Client: What is the target, and where does the binder sit?

Consultant: It is a NUDIX hydrolase from Campylobacterales, possibly just one domain of the protein. The site is a charged helix with the loops and short helices around it. All structures and binding outcomes here are computed, not measured.

Client: We start from an 80-residue helical minibinder.

Target: MEKIKAYGICLYKYNKNSTEVLLCKSVNSSDRWGFLKGVANSNETPEETAIREFYEESGITINSKYLEKFYLQKNDTKDIGIYMVNYNSISNIDIYFNNGILYPKYLSSENSEVRFFDIKKLPPIKKKQNTIAQDIIKYLSKL

Starting binder: SVRAQLERVLAIAQGLEATVTKHPELVKPVTNANMEARQAYDGLYAKHGKDPRLAEIIDRTFKAIKKVRVLTRAIRKAQQ

Modelled complex:
């Protein structure tokens, strides 16, 4: 069976008082949150997949020049790769959010909510993403 | 003018919808073009989004771009 490869973007918001990350909650899953990511098409690069999936799930277009550090969690059946993107790098990004919550009109049908969480007060994370989430949080804690 | 710029983005999105409907094999370039249209829209919205004289064209343009996003995602999902 072909290995599944999924890529996404962690949009993080850093300021002197807090660091926050954008997460999504699916309409049909448990109360666990995860990164905005999706399965690569056969002719897509990891960067193309991450940018496309982020756009499809949030309506936000990220220019590839703003992709930063890449985190990769590999296992036998699935790869999960996440590119970091700094919120402050994106022009006009504020128009998408109401107090850290993505306006509902931008949601894909698969997600009930997309919003920022303080890395010190994260919600329950999807179990398959725990390792990559911890790596990302460790990095963001050192900024 | 700002209205003319919004109407141009609207026309682009409507053309992208028509193109990918007729030619679903073009989903990748249409997706990329729609992402560019959204960036152009966002720039106009950031500066002019609260102008009540532009509310109708702003709403139409946004909805047209969103329709392409929903359609291209559905096409990609069907191909997986």

Binder K28, on helix 2, forms a salt bridge with target E48 and a hydrogen bond to the backbone of target N43. If K28E were made, would binding suffer?

Consultant: Yes, it is predicted to suffer. Both interactions go, and the glutamate lies near target E44. The likely problem is putting negative charge beside an acidic patch.

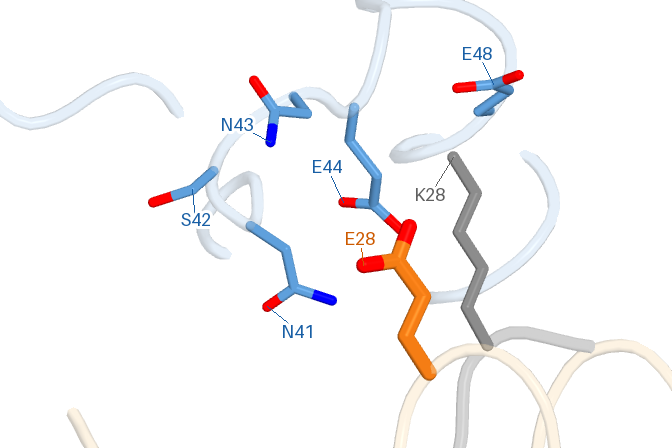
K28E near target N43, E44 and E48, with the old side chain gray, the new one orange and target residues blue. In every panel, a dashed line is a polar contact in that particular model; some don't hold up in repeat predictions, and the text doesn't count them.

Client: Binder N34 hydrogen-bonds to target Y55. Does N34L make the binder stickier?

Consultant: No, it is modelled as about equally sticky. Leucine packs against the tyrosine, perhaps making up for the lost hydrogen bond. We keep the starting design.

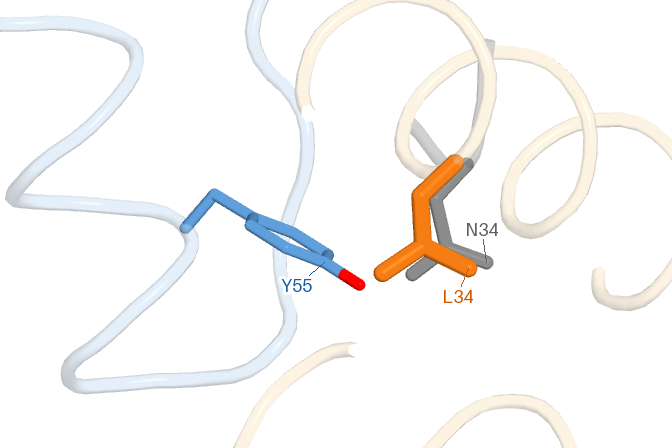
N34L beside target Y55.

Client: Binder M35 rests against target I51, Y55 and T61. Predict the consequence of M35R for target engagement.

Consultant: Probably weaker engagement. Arginine still reaches Y55 and T61 but loses I51, and binder N34 loses its hydrogen bond. This largely nonpolar patch seems to suit methionine better than a charged group.

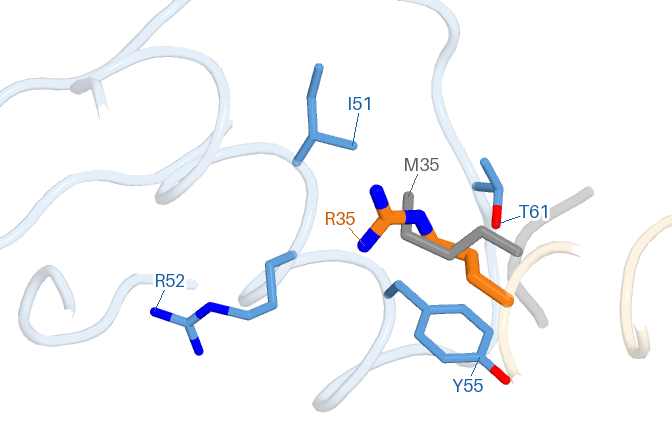
M35R with target I51, R52, Y55 and T61.

Client: At that same methionine, what happens if we go with M35N?

Consultant: Predicted binding gets much weaker, and the mutant cannot be placed reliably on the target. Asparagine is short and polar, so it presumably lacks even the partial packing that arginine's long chain offers.

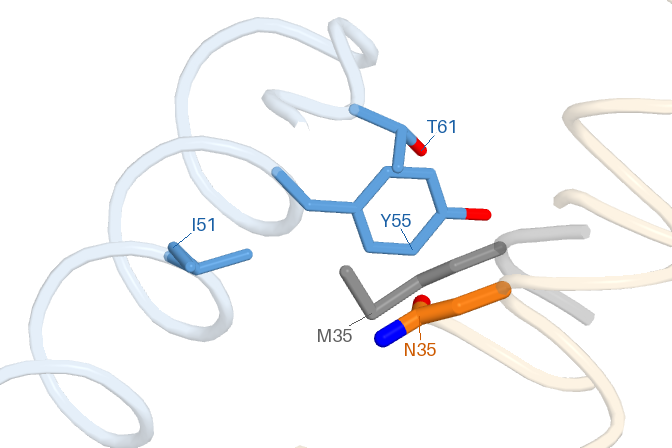
M35N with target I51, Y55 and T61.

Client: Neither I12, on binder helix 1, nor N32, on helix 2, keeps up contact with the target. Would binding suffer with I12T+N32D?

Consultant: No, it is actually predicted to improve, and this mutant becomes the current lead. The new residues make no lasting contact either. Elsewhere, binder R38 now packs against target T61 and binder Q39 hydrogen-bonds to it, while K28 loses its bond to target N43. The effect may be indirect, and neither substitution can be credited alone.

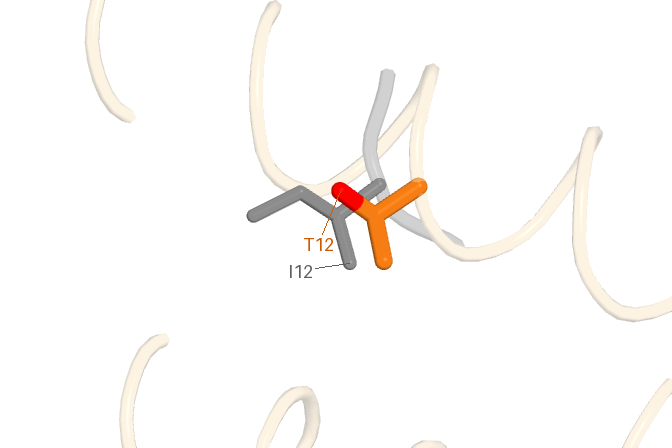
I12T, with no target residue close enough to draw.

Client: Binder E36 has no regular target partner, and I65, on helix 3, only grazes target Y55. Does E36D+I65L make it stickier?

Consultant: No, the prediction is about level with the current lead, so neither is kept. Aspartate stays out of contact, and leucine grazes Y55 much as isoleucine does.

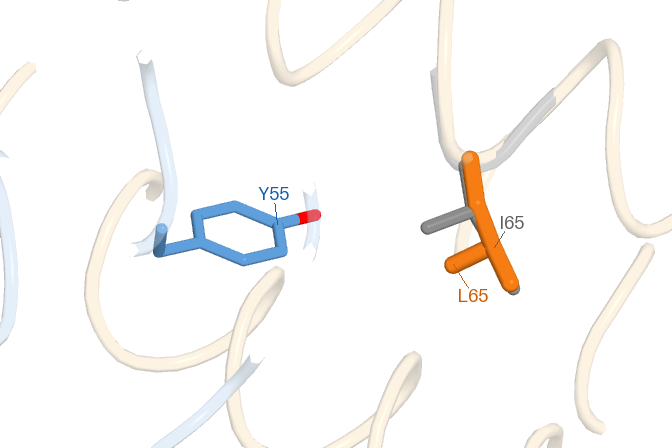
I65L near target Y55.

Client: Binder Y45 lightly brushes target I95 and K105, and the terminal Q80 hydrogen-bonds to target N41. What do you predict for Y45D+Q80E?

Consultant: Probably far weaker engagement, with no trustworthy bound arrangement. Losing the aromatic ring could matter, as could bringing more negative charge toward an acid-rich surface, but the two substitutions cannot be separated.

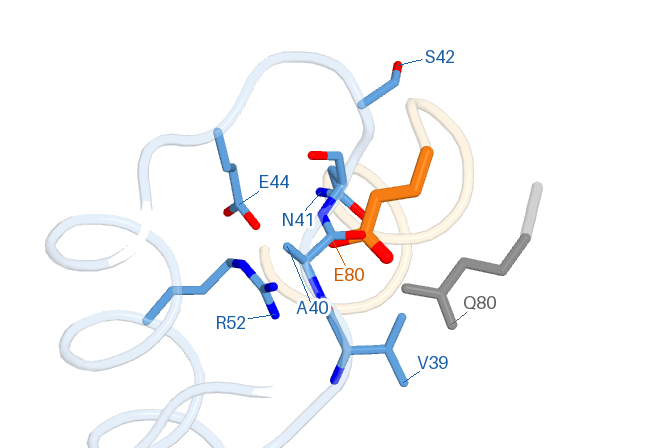
Q80E, laid onto the earlier design's pose, near target V39, N41, E44 and R52.

Client: The binder's own E56, on helix 3, makes no sustained target contact. What happens with E56R?

Consultant: Nothing really; predicted binding is roughly unchanged. Arginine finds no partner either, which probably explains why the charge reversal is tolerated. Binder Q39 loses its hydrogen bond to target T61 at no evident cost.

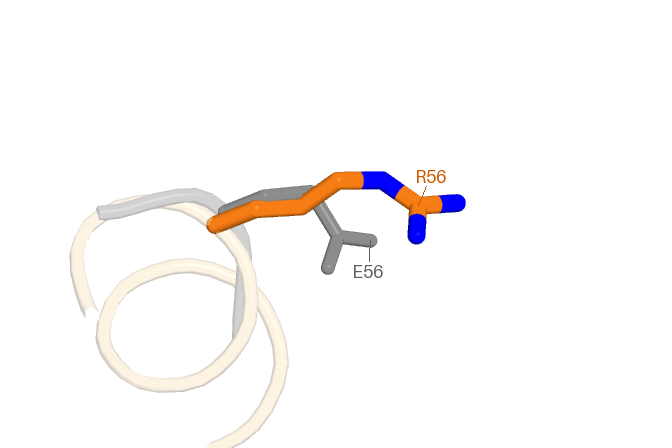
Binder E56R, with no target residue within drawing range.

Client: Back to binder E36, which has no steady target contact. If E36D were made alone, would binding suffer?

Consultant: Yes, badly, according to the prediction. Aspartate makes no contact, while binder R38 loses its packing on target T61 and Q39 its hydrogen bond there. Aspartate is less favorable in helices than glutamate, but the same substitution is tolerated alongside I65L, so neither that nor the contacts explain the large drop.

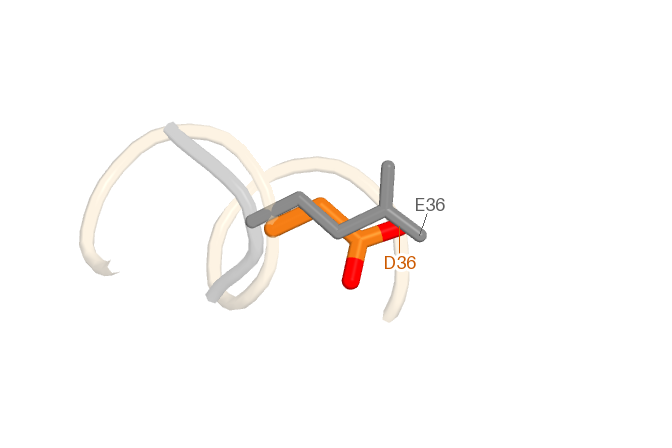
E36D, with no target residue near enough to show.

Client: Binder K28 pairs with target E48. Binder R76 forms salt bridges with target E53 and E56 and lies against target N41 and R52, despite sharing R52's charge. Does K28S+R76Q make it stickier?

Consultant: No, it is expected to be less sticky. Serine only skims target N41, and glutamine only skims R52 and E56. Losing the salt bridges at both positions is the likely cause, though I cannot divide the blame.

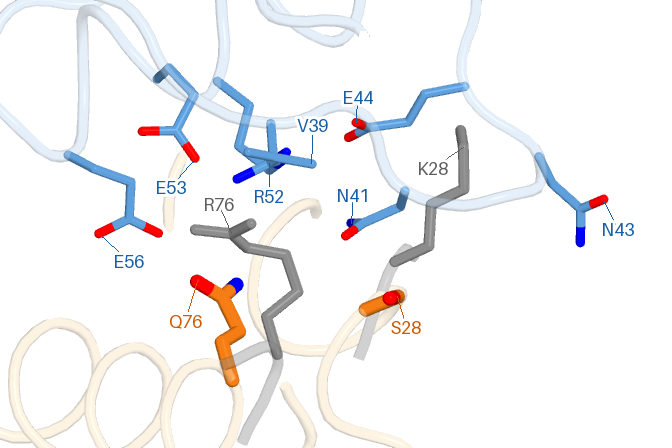
K28S+R76Q with target N41, N43, R52, E53 and E56.

Client: Binder A46 sits against target N92, and R76 has those salt bridges. Predict the consequence of A46L+R76Y.

Consultant: Probably weaker engagement. Leucine keeps the N92 contact and tyrosine packs against target N41 and R52, but the bridges to E53 and E56 vanish. That loss is the natural suspect, although this pair alone cannot establish it.

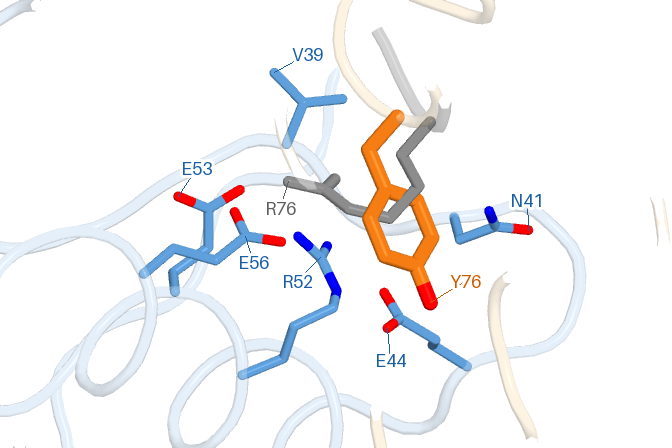
R76Y with target N41, R52, E53 and E56.

Client: Binder E17, on helix 1, has no stable contact with the target. What happens if we go with E17D?

Consultant: Predicted binding stays much the same. Aspartate keeps the charge and also stays clear of the target. Binder Y45 gains packing against target I95, with no clear benefit.

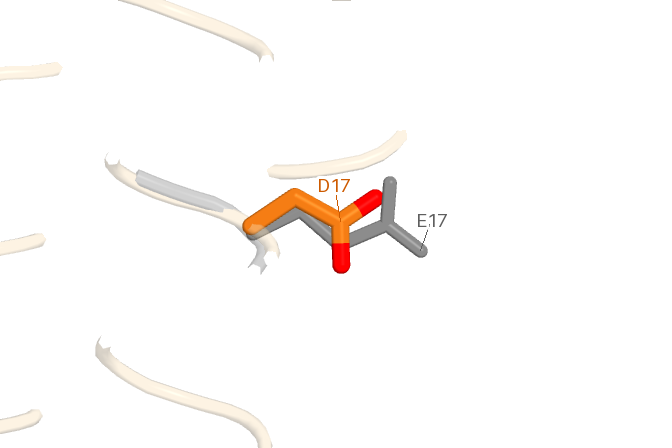
E17D, with no target residue close enough to appear.

Client: Take binder A46, against target N92, and the salt-bridging R76 again. Would binding suffer with A46K+R76Y?

Consultant: Yes, it is predicted to suffer greatly. Lysine packs against N92 and adds a hydrogen bond to it, but tyrosine again cannot pair with the target's glutamates. The added bond apparently does not compensate.

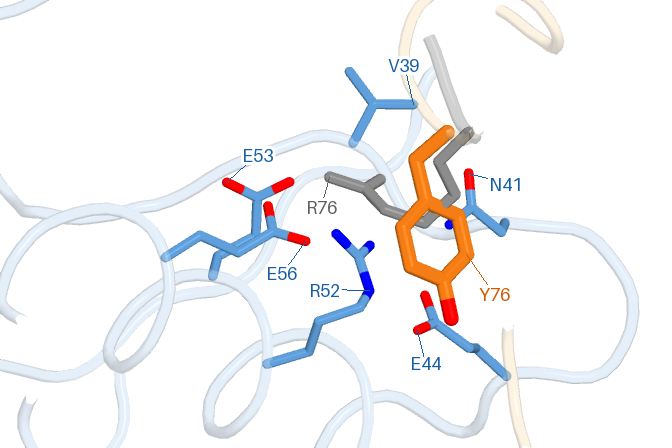
R76Y beside target N41, R52, E53 and E56.

Client: Binder A40, on helix 2, has no consistent target contact. Does A40V make it stickier?

Consultant: No, about equally sticky in the model. Valine does not engage the target either, so the extra bulk seems to matter little. The current lead still carries just I12T+N32D.

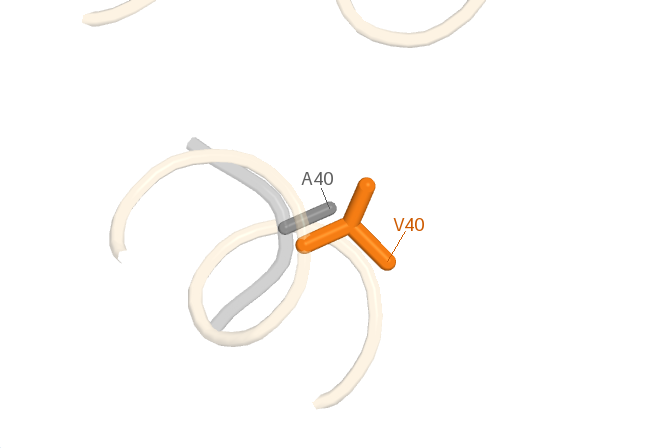
Binder A40V, with no target residue near enough to draw.

Client: Binder F62, on helix 3, nestles against target K105 and Y106. Predict the consequence of F62L.

Consultant: Probably much weaker engagement. Leucine touches the same residues, and binder Q80 loses its hydrogen bond to target N41. The contacts hardly account for so large a drop, but a broad aromatic ring may fit the lysine's chain and the tyrosine better than leucine can.

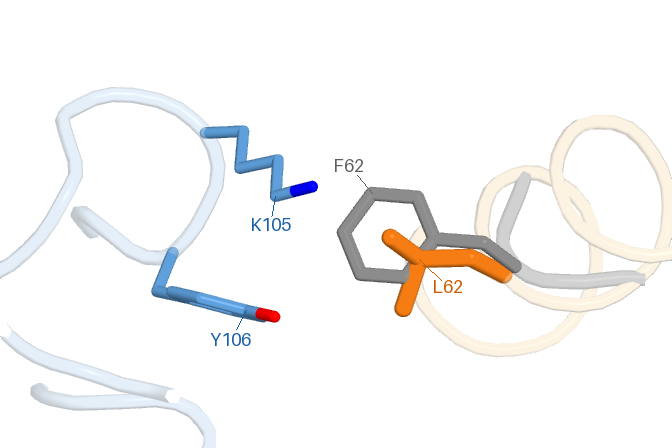
F62L against target K105 and Y106.

Client: What happens with R76Y by itself, replacing the arginine that bridges to target E53 and E56?

Consultant: Predicted binding gets far weaker. Tyrosine keeps the packing against target N41 and R52 but loses the bridges, and binder R69 loses a hydrogen bond to the backbone of target E56. This substitution is enough to hurt without any change at A46. Every mutant that removes this arginine fares worse, suggesting that its attraction to the glutamates outweighs any repulsion from R52.

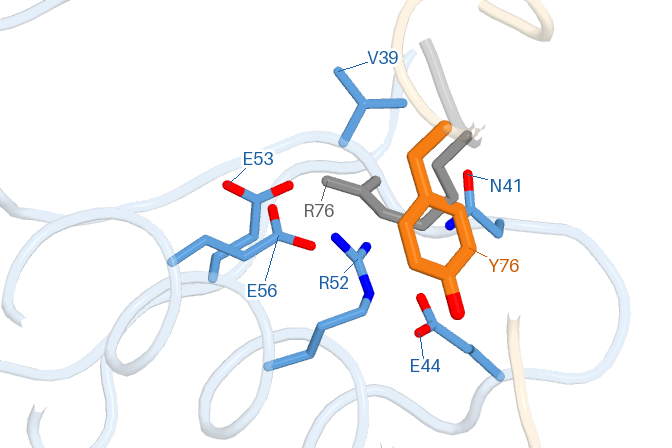
R76Y alone, with target N41, R52, E53 and E56.

Client: Binder R38 leans on target Y55, T61 and Y106 and hydrogen-bonds to the backbone of target G59. If R38Q were made, would binding suffer?

Consultant: No, the prediction actually improves, and this becomes the current lead. Glutamine keeps only the Y55 contact, and binder Q39 loses its hydrogen bond to T61. However, binder D42 and Y45 now pack against target I95, and binder R69 against G59. Perhaps the smaller, neutral side chain lets its neighbors settle more closely.

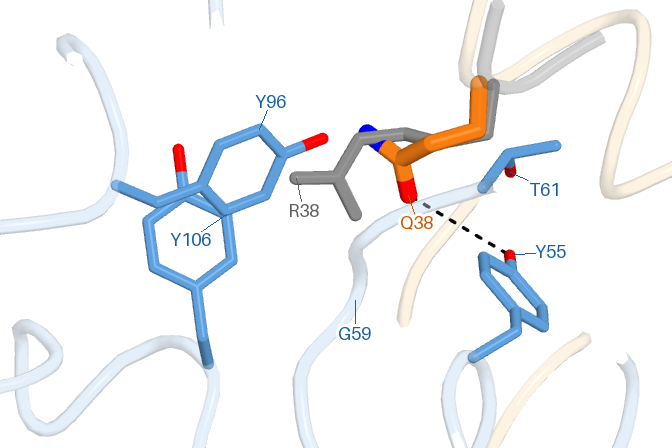
R38Q with target Y55, G59, T61, Y96 and Y106.

Client: In this lead, binder K28 still forms its salt bridge with target E48. Does K28E make it stickier here?

Consultant: No, it is predicted to be less sticky. The bridge disappears, and glutamate makes only glancing contact with target N41. Seeing a loss in both backgrounds supports a need for positive charge here.

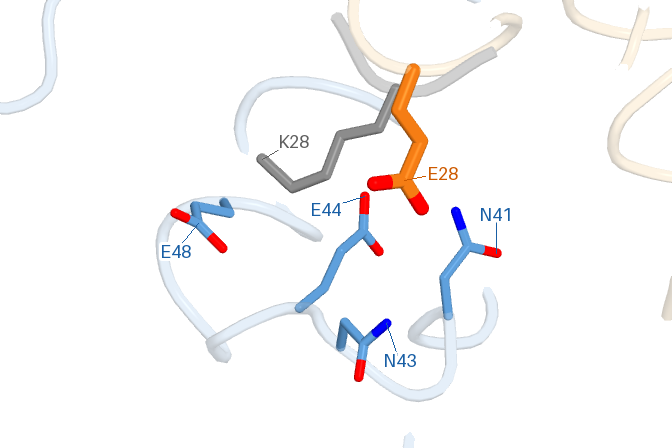
K28E near target N41, N43, E44 and E48.

Client: Which design comes out best overall?

Consultant: The one carrying I12T+N32D+R38Q. Its predicted binding is far better than the starting design's, and its interface is modelled with confidence.

Final binder: SVRAQLERVLATAQGLEATVTKHPELVKPVTDANMEAQQAYDGLYAKHGKDPRLAEIIDRTFKAIKKVRVLTRAIRKAQQ

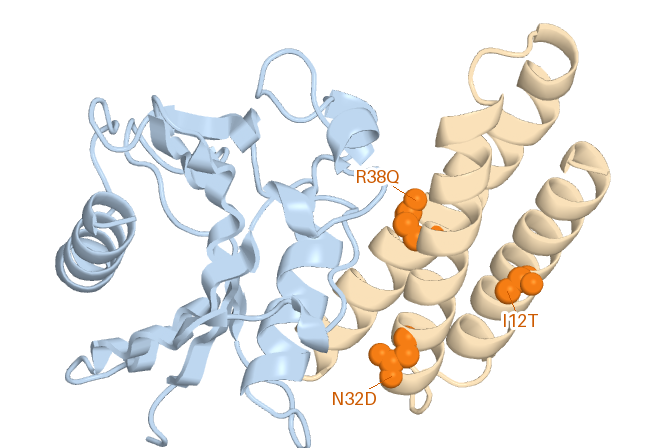
The whole final complex, with the target pale blue, the binder pale orange and side chains that differ from the start as orange spheres.

Client: So what does this target want from a binder?

Consultant: The predictions favor positive side chains facing its acidic helix: binder K28 for target E48, and binder R76 for target E53 and E56. Binder R73 also bridges to target E53, E56, E57 and E110, and binder R69 hydrogen-bonds to the target backbone, though neither is varied in these mutants.

They also favor a long nonpolar residue, methionine, at binder position 35 against target Y55 and T61, and an aromatic phenylalanine at 62 against target K105 and Y106. Around target Y55, glutamine is preferred to arginine at binder position 38, while 34 accepts asparagine or leucine. The I12T+N32D pair is worth keeping, though its benefit is unexplained.

They argue against removing the positive charge at binder positions 28 and 76, putting polar or charged residues at 35, or shrinking F62 to leucine. Y45D+Q80E and E36D alone are also disfavored, the latter a reminder that a residue without target contacts is not always free to change.